User: The target is a carrier domain-containing protein from Hyphomicrobiales, possibly just one domain of it. Its sequence: MSTIRQAVVDILVERGGDPSIDPGEALFTSGRLDSVAAVQIMLVLERDFGIDLAEADFDISRLDTLNDLEQLVSA

The starting antibody Fv: VH: QVQLVQSGAEVKKPGASVKVSCKAFGYTFTDSLMHWVRQAPGQGLEWVGWILPSESYTRYAQKFQGRVTMTRDTSISTAYMELSRLRSDDTAVYYCARPGGHGTDGLASWGQGTMVTVSS VL: DIQMTQSPSSVSASVGDRVTIACQASQYIDYRLNWYQQRPGKAPQLLIYAASTLQSGVPSRFSGSGSGTDFTLTINSLQPEDFATYYCQQLLIVPVTFGGGTKLEIK

The two are predicted to dock like this:
């Protein structure tokens, strides 16, 4: 099982983006990730980290950085 | 360029189901979400859900959960929306729409719409 | 769910006028707001994405501004083809929600 950080990097590379991102850098609000990338991250959270996005009030605007995503999967 | 072509108008009775198709042209079908949005006569736009065609992964608006199913056939670049247990307030034009290219999340391309009329 | 509130619900204006349409989100959405134009009998068309970026082919008389929860679409020097209904939309993946629309009518 890869880390959420590695999953985000892999998605960026697959989509032709620059994999060089800082942990506090905005991903969605900056436009670095598009809606497909956001959905792919949702899949990773559910499938690999067991996060129940249907149960939780998932709000991608609160999860705009790698640090946010790491905190979510560590909780 | 990008074009979304939808199936023709449908007239249904309450309790029936309808399946609307949306065939995509001019882009790699699996590289983009496909949204479904409806509009009742004289009313605003209402999001129904989306599908990620590469994974057949879907999300639906809560009010449609349990009645809507979104599928696709990647071999013919076609998305489908099926709505069951129809009632008169499901009468609407149903649109498929996709986000634009790299860097945009706005729904840049829309199908022509499919009128679904539910009446006794 | 994020509620999108548009105001006004309708506005009457003349060719050449400047019109401003407001959209308010019930929660912080940063810049994730799109604007659409829908002419009668037609599918909606994307005008502006990411709050302020004009879609390709959209005239420069359209502009968007705002961030967070309060957003504005401005149309300078209205043309006959601008009389339509305008919708804002937030795209935070799930749910996607639209504003109730603003009908812009010729005076």
């Amino acid at each position: 099982m890869s880390t959420i950080r590695q999953a985000v990097v892999d998605i960026l590379v697959e989509r032709g983006g620059d994999p060089s991102i800082d942990p506090g850098e905005a991903l969605f609000t900056s436009g670095r990730l598009d809606s497909v990338a956001a959905v792919q991250i949702m899949l990773v959270l559910e499938r690999d980290f067991g996060i129940d996005l249907a149960e939780a009030d998932f709000d991608i605007s609160r999860l705009d950085t790698l640090n946010d995503l790491e905190q979510l999967v560590s909780a | 360029q990008v074009q979304l072509v939808q199936s023709g108008a449908e007239v249904k009775k309450p309790g029936a189901s309808v399946k609307v198709s949306c065939k995509a042209f001019g882009y790699t079908f699996t590289d983009s979400l496909m949204h479904w949005v409806r509009q009742a006569p004289g009313q605003g736009l209402e999001w129904v859900g989306w599908i990620l065609p590469s994974e057949s992964y879907t999300r639906y608006a809560q009010k449609f959960q349990g009645r809507v199913t979104m599928t696709r056939d990647t071999s013919i670049s076609t998305a489908y929306m099926e709505l069951s247990r129809l009632r008169s307030d499901d009468t609407a034009v149903y649109y498929c729409a996709r986000p634009g290219g790299h860097g945009t999340d706005g729904l840049a391309s829309w199908g022509q719409g499919t009128m679904v009329t539910v009446s006794s | 769910d994020i509620q999108m509130t548009q105001s006004p619900s309708s506005v009457s204006a003349s060719v050449g006028d400047r019109v401003t349409i407001a959209c308010q989100a019930s929660q912080y959405i940063d810049y994730r707001l799109n604007w659409y134009q829908q002419r009668p009998g037609k599918a909606p068309q994307l005008l502006i994405y990411a709050a302020s970026t004009l879609q390709s082919g959209v005239p420069s008389r359209f502009s968007g501004s705002g961030s967070g929860t309060d957003f504005t679409l401005t149309i300078n020097s209205l043309q006959p083809e601008d009389f339509a209904t305008y919708y804002c939309q937030q795209l935070l993946i799930v749910p996607v929600t639209f504003g109730g629309g603003t009908k812009l009518e010729i005076k």

Where does the antibody sit?

Advisor: On a helical face containing S35, V39, M42, L43 and E46, and around F28 and I60. Target residues have no prefix; H: and L: mark the antibody's heavy and light chains, each numbered sequentially. All structures and binding outcomes here are computed, not measured.

User: L:V94 in CDR-L3 grazes M42 and F58. True or false: L:V94L would boost affinity.

Advisor: True, predicted affinity goes up, and this becomes the working design. Leucine rests against M42, F58 and I60, and backbone hydrogen bonds now join it to F58 and L:L92 to I60. Its longer reach probably seats the loop on this hydrophobic patch.

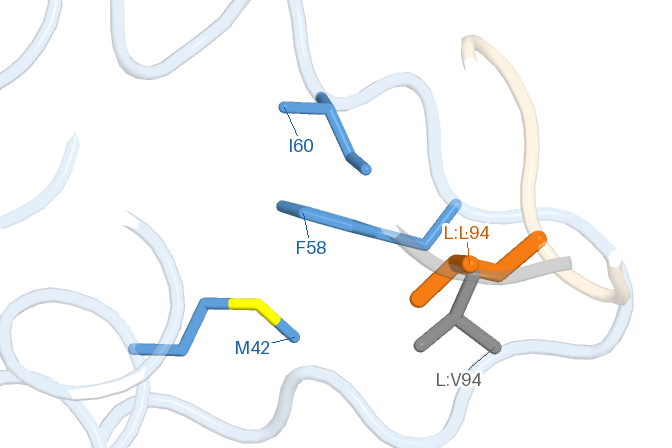
L:V94L near M42, F58 and I60, with the old side chain gray, the new orange and target residues blue. Dashes in these pictures mark polar contacts in a single prediction; the description keeps to bonds found in a majority of the models.

User: In CDR-L1, L:Y31 hydrogen-bonds to the T29 backbone and L:R32 brushes T29. What does L:Y31L+L:R32G do to affinity?

Advisor: It lowers predicted affinity. Neither new residue holds a contact, and the L:L92 bond to I60 disappears. Losing the T29 anchor may matter, though the replacements cannot be separated.

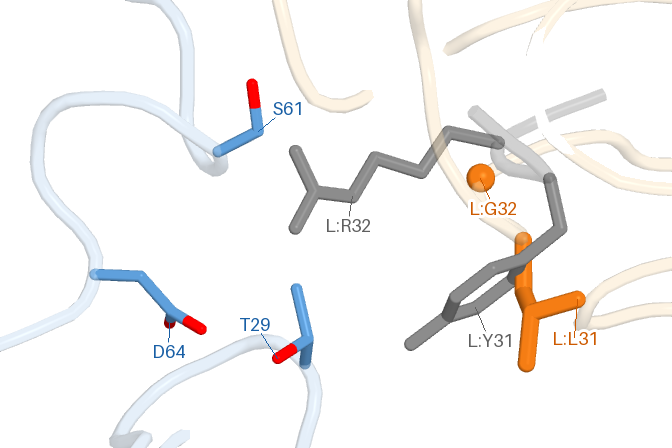
L:Y31L+L:R32G near T29, S61 and D64.

User: H:R59 in CDR-H2 lies against M42 and hydrogen-bonds to the target backbone at L53 and E55. Summarise the consequence of H:R59N.

Advisor: Greatly reduced predicted binding. Asparagine hardly reaches M42, the antibody shifts, and H:W50 also leaves M42. Arginine's length seems necessary to tether that target loop.

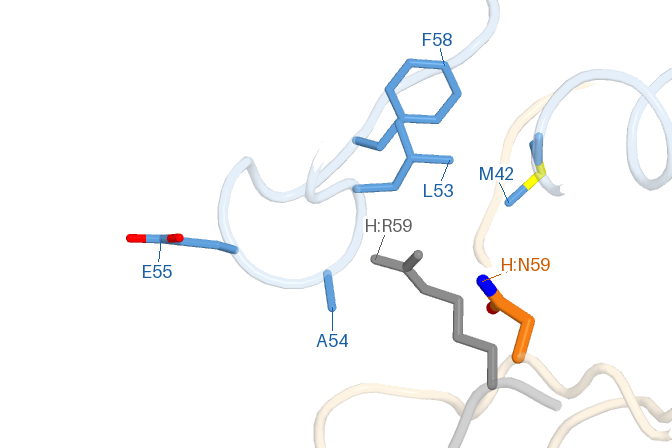
H:R59N near target M42, L53 and E55.

User: Nearby, H:Y57 covers V39, M42 and L43 and hydrogen-bonds to E46. Would H:Y57I bind more weakly than the working design, or more strongly?

Advisor: Far more weakly, by prediction, with no reliable placement of the antibody. Isoleucine lacks both the broad ring and the hydroxyl, which probably suit a greasy patch edged by an acid.

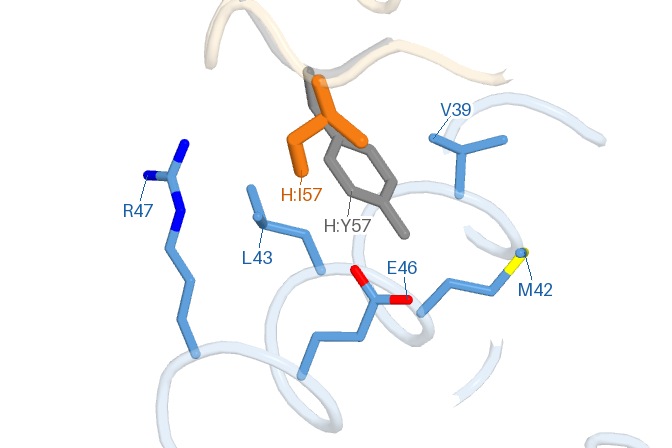
H:Y57I overlaid on the earlier pose, near V39, M42, L43 and E46.

User: L:R32 skims T29, while L:L92 in CDR-L3 touches I60 and S61. Say whether L:R32N+L:L92N hurts or helps.

Advisor: It hurts predicted binding. L:N32 has no lasting contact. L:N92 keeps the backbone bond and adds a hydrogen bond to D59, which may not repay the lost packing on I60 and S61. Either replacement could be responsible.

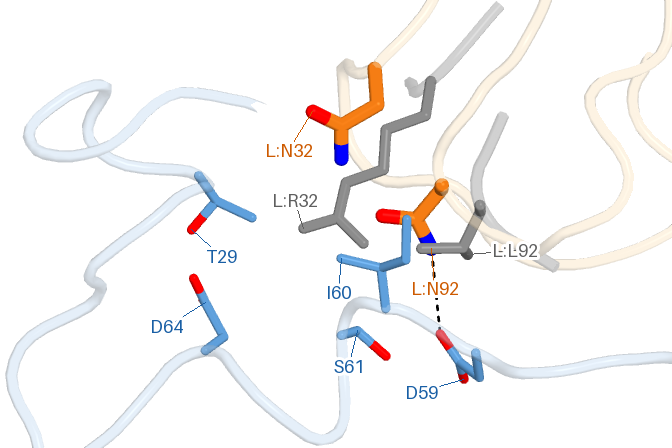
L:R32N+L:L92N near T29, D59, I60 and S61.

User: L:I93 in CDR-L3 lies along D57 and D59. Does L:I93H bring about stronger binding?

Advisor: No, predicted binding weakens sharply. No trustworthy pose emerges, so contacts cannot explain it; the polar ring may fit poorly between two backbone-bonded neighbours.

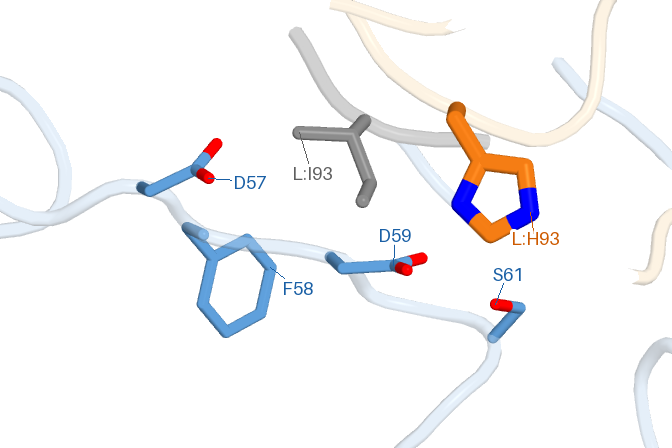
L:I93H near D57, F58 and D59.

User: H:L52 in CDR-H2 rests on V39. True or false: H:L52W would boost affinity.

Advisor: False; predicted affinity falls steeply, and the complex is uncertain. Tryptophan may be too bulky this close to the helix.

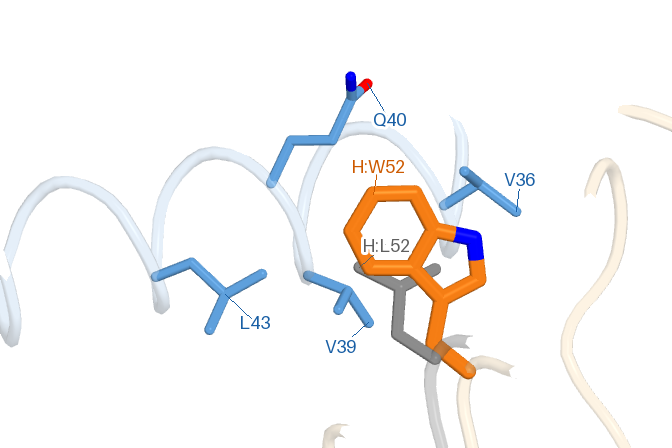
H:L52W near V36, V39, Q40 and L43.

User: Besides H:L52 on V39, H:E55 touches L43 and forms a salt bridge with R47. What does H:L52V+H:E55I do to affinity?

Advisor: It lowers predicted affinity greatly, leaving no dependable pose. Valine shortens a hydrophobic contact and isoleucine cannot pair with R47; either loss might contribute.

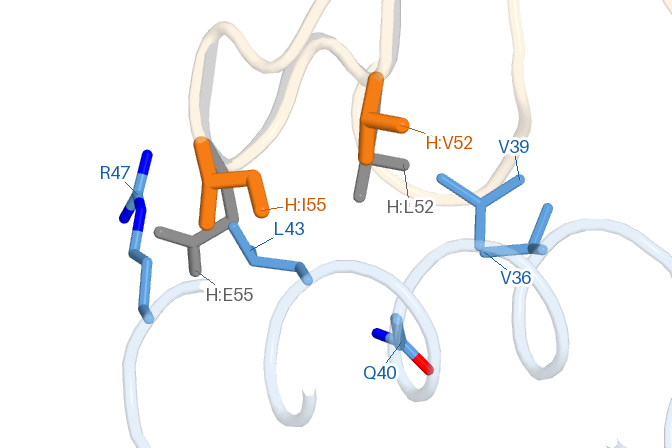
H:L52V+H:E55I overlaid on the earlier pose, near V39, L43 and R47.

User: In CDR-H3, H:P99 just reaches S35 and H:G103 grazes D34. Summarise the consequence of H:P99D+H:G103L.

Advisor: Greatly enhanced predicted binding, so both join L:V94L in the working design. H:D99 hydrogen-bonds to S35, and H:L103 nestles among F28, S35, V39 and I60. H:G101 gains a backbone bond to S35, and H:D31 a salt bridge to R15. The pair probably satisfies the serine while filling a hydrophobic hollow, though this variant cannot divide the credit.

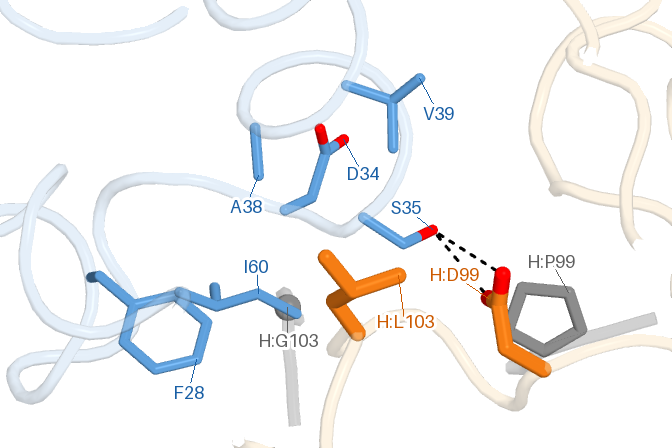
H:P99D+H:G103L near F28, S35, V39 and I60.

User: H:T104 in CDR-H3 leans on F28, and L:L92 on S61. Would H:T104S+L:L92N bind more weakly or more strongly?

Advisor: More weakly, the prediction says. Both contacts vanish, as does the R15 salt bridge, although the I60 backbone bond survives. Lost nonpolar surface at either position is a plausible cause.

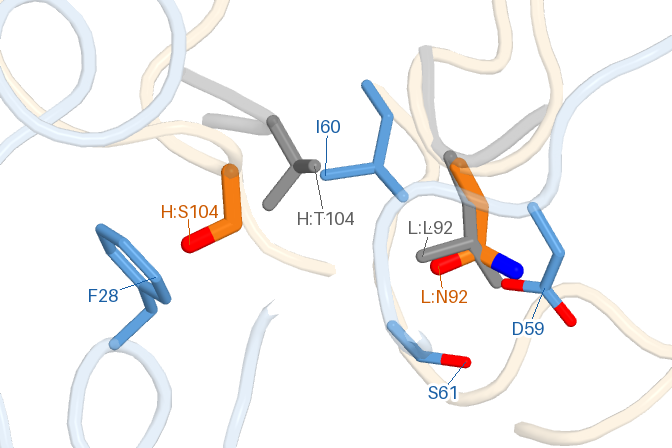
H:T104S+L:L92N near F28, I60 and S61.

User: H:E55 now hydrogen-bonds to Q40 and H:Y57 to E46, and both touch L43. Say whether H:E55I+H:Y57L hurts or helps.

Advisor: It hurts predicted binding badly. Leucine still meets V39 and L43, but isoleucine scarcely reaches L43, and both hydrogen bonds go. Hydrophobic contact alone seems insufficient along this polar rim.

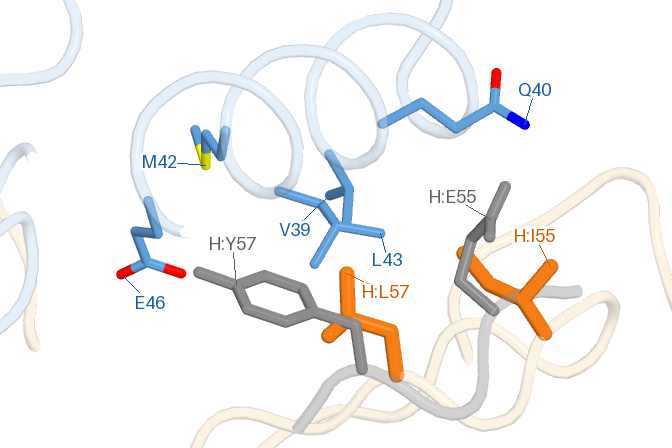
H:E55I+H:Y57L near V39, Q40, L43 and E46.

User: H:D99 hydrogen-bonds to S35. Does H:D99Y bring about stronger binding?

Advisor: No, modelled binding is much weaker. Tyrosine finds no stable contact, the R15 salt bridge breaks, and H:L103 and H:T104 lose some packing. A compact acceptor here probably helps position the whole loop.

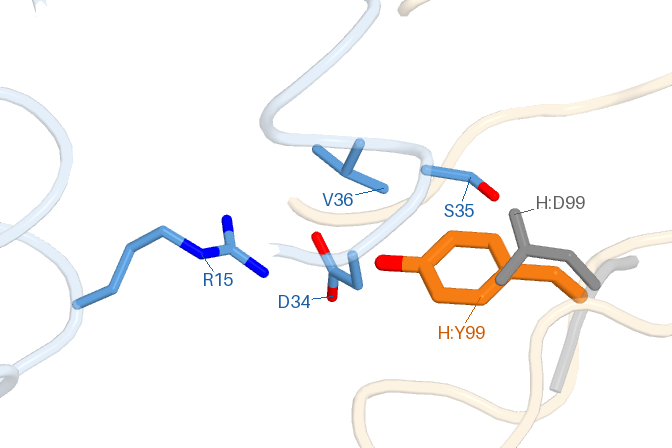
H:D99Y near R15, D34 and S35.

User: H:L103 sits among F28, S35, V39 and I60, while L:P95 in CDR-L3 brushes D57. True or false: H:L103M+L:P95R would boost affinity.

Advisor: False; predicted affinity drops sharply. Methionine retains only F28, arginine merely grazes A56, and L:D1 loses its hydrogen bond to D57. Leucine's branched shape, proline's rigidity or both may be needed.

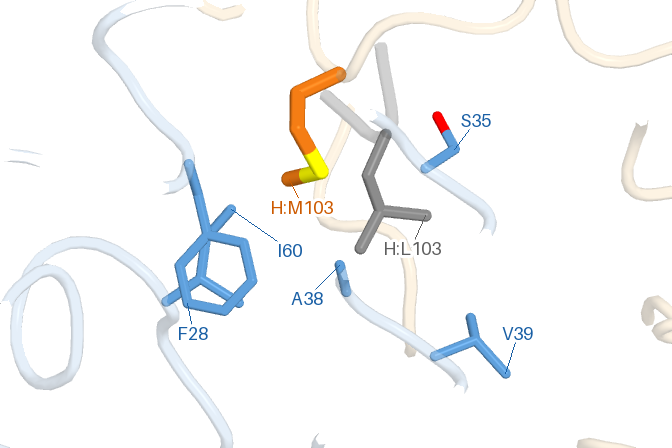
H:L103M near F28, S35, V39 and I60.

User: H:G101 in CDR-H3 bonds to S35, backbone to backbone. What does H:G101Y do to affinity?

Advisor: Nothing meaningful; predicted affinity holds steady, and the working design keeps glycine. Tyrosine preserves that bond, touches D34 and hydrogen-bonds to the G31 backbone. Why these additions bring no benefit is unclear.

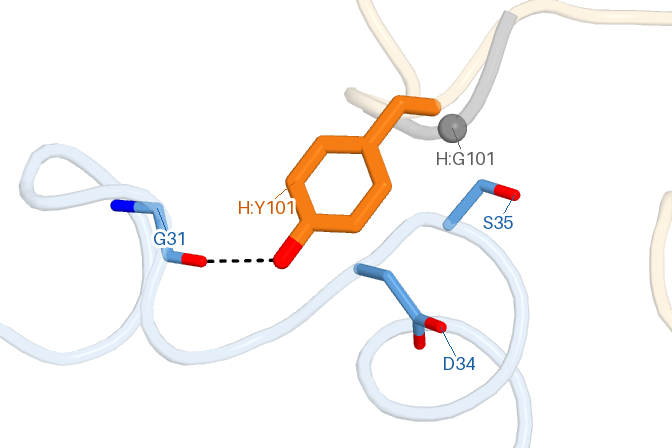
H:G101Y near G31, D34 and S35.

User: L:L92 touches S61 and bonds to the I60 backbone. Summarise the consequence of L:L92M.

Advisor: Essentially unaltered predicted binding, so leucine stays. Methionine makes the same contacts, probably because it is similarly sized and nonpolar.

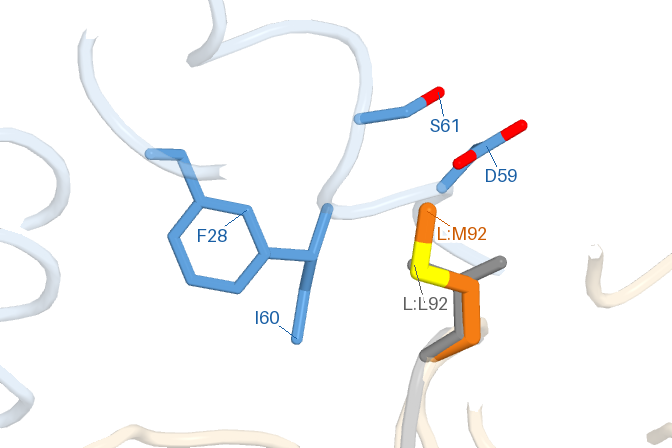
L:L92M near D59, I60 and S61.

User: H:L52 now contacts V36, V39 and Q40. Would H:L52Y bind more weakly or more strongly?

Advisor: Weaker binding is expected. Tyrosine trades Q40 for L43, while H:W50 and H:L103 both lose V39. As with tryptophan, a large ring may crowd the helix.

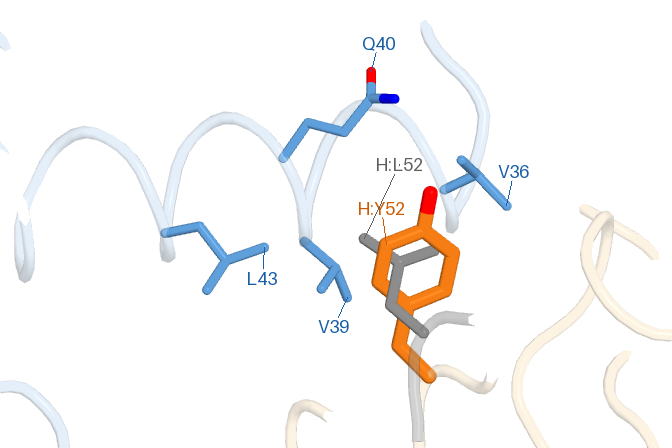
H:L52Y near V36, V39, Q40 and L43.

User: With L:L92 still on S61 and bonded to I60, does L:L92H bring about stronger binding?

Advisor: No; predicted binding roughly matches the working design, which stays. Histidine keeps the backbone bond and hydrogen-bonds to D59, but losses elsewhere, including the R15 salt bridge, may offset that.

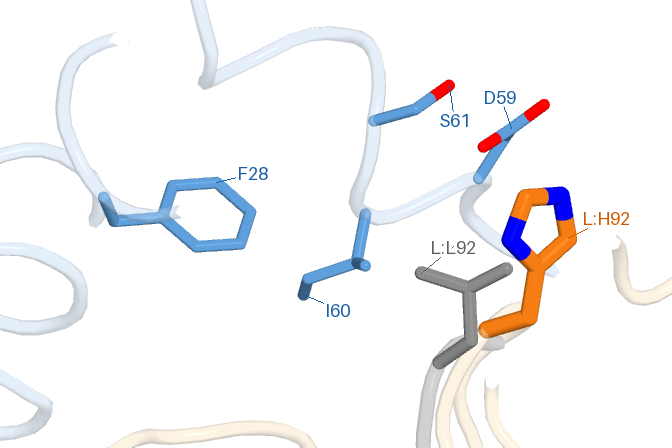
L:L92H near D59, I60 and S61.

User: Which design is best overall?

Advisor: L:V94L+H:P99D+H:G103L, predicted to bind far better than the start, with a confidently modelled interface. Its sequence: VH: QVQLVQSGAEVKKPGASVKVSCKAFGYTFTDSLMHWVRQAPGQGLEWVGWILPSESYTRYAQKFQGRVTMTRDTSISTAYMELSRLRSDDTAVYYCARDGGHLTDGLASWGQGTMVTVSS VL: DIQMTQSPSSVSASVGDRVTIACQASQYIDYRLNWYQQRPGKAPQLLIYAASTLQSGVPSRFSGSGSGTDFTLTINSLQPEDFATYYCQQLLILPVTFGGGTKLEIK

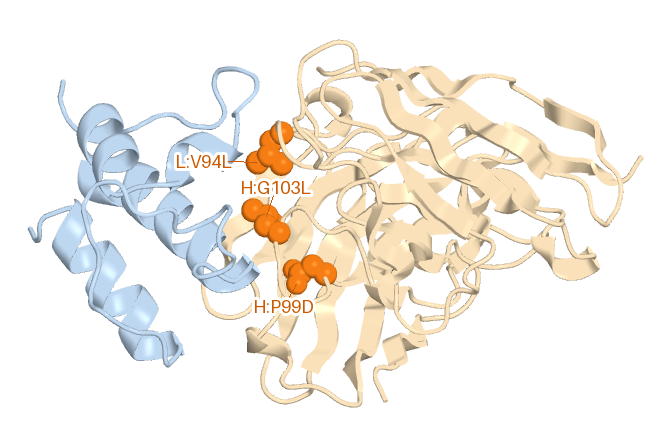
The final complex, with the target pale blue, the binder pale orange and changed side chains as orange spheres.

User: What does this target want from a binder?

Advisor: The predictions favor leucines at H:103 and L:94, reaching the hydrophobic surface around I60, and a small hydrogen-bond acceptor at H:99 for S35. Along the helix, they favor keeping H:W50 over V39 and M42, a medium aliphatic residue at H:52, and polar partners at the rim: H:Y57 for E46, the long H:R59 for the L53 backbone, and possibly H:E55 for Q40. CDR-L3 holds F58 and I60 through its backbone, with isoleucine preferred over histidine at L:93.

H:101 tolerates tyrosine and L:92 methionine or histidine, without predicted gain. The predictions argue against large rings at H:52 or H:99, shortening H:R59, and trading the rim's hydrogen bonds for purely hydrophobic side chains.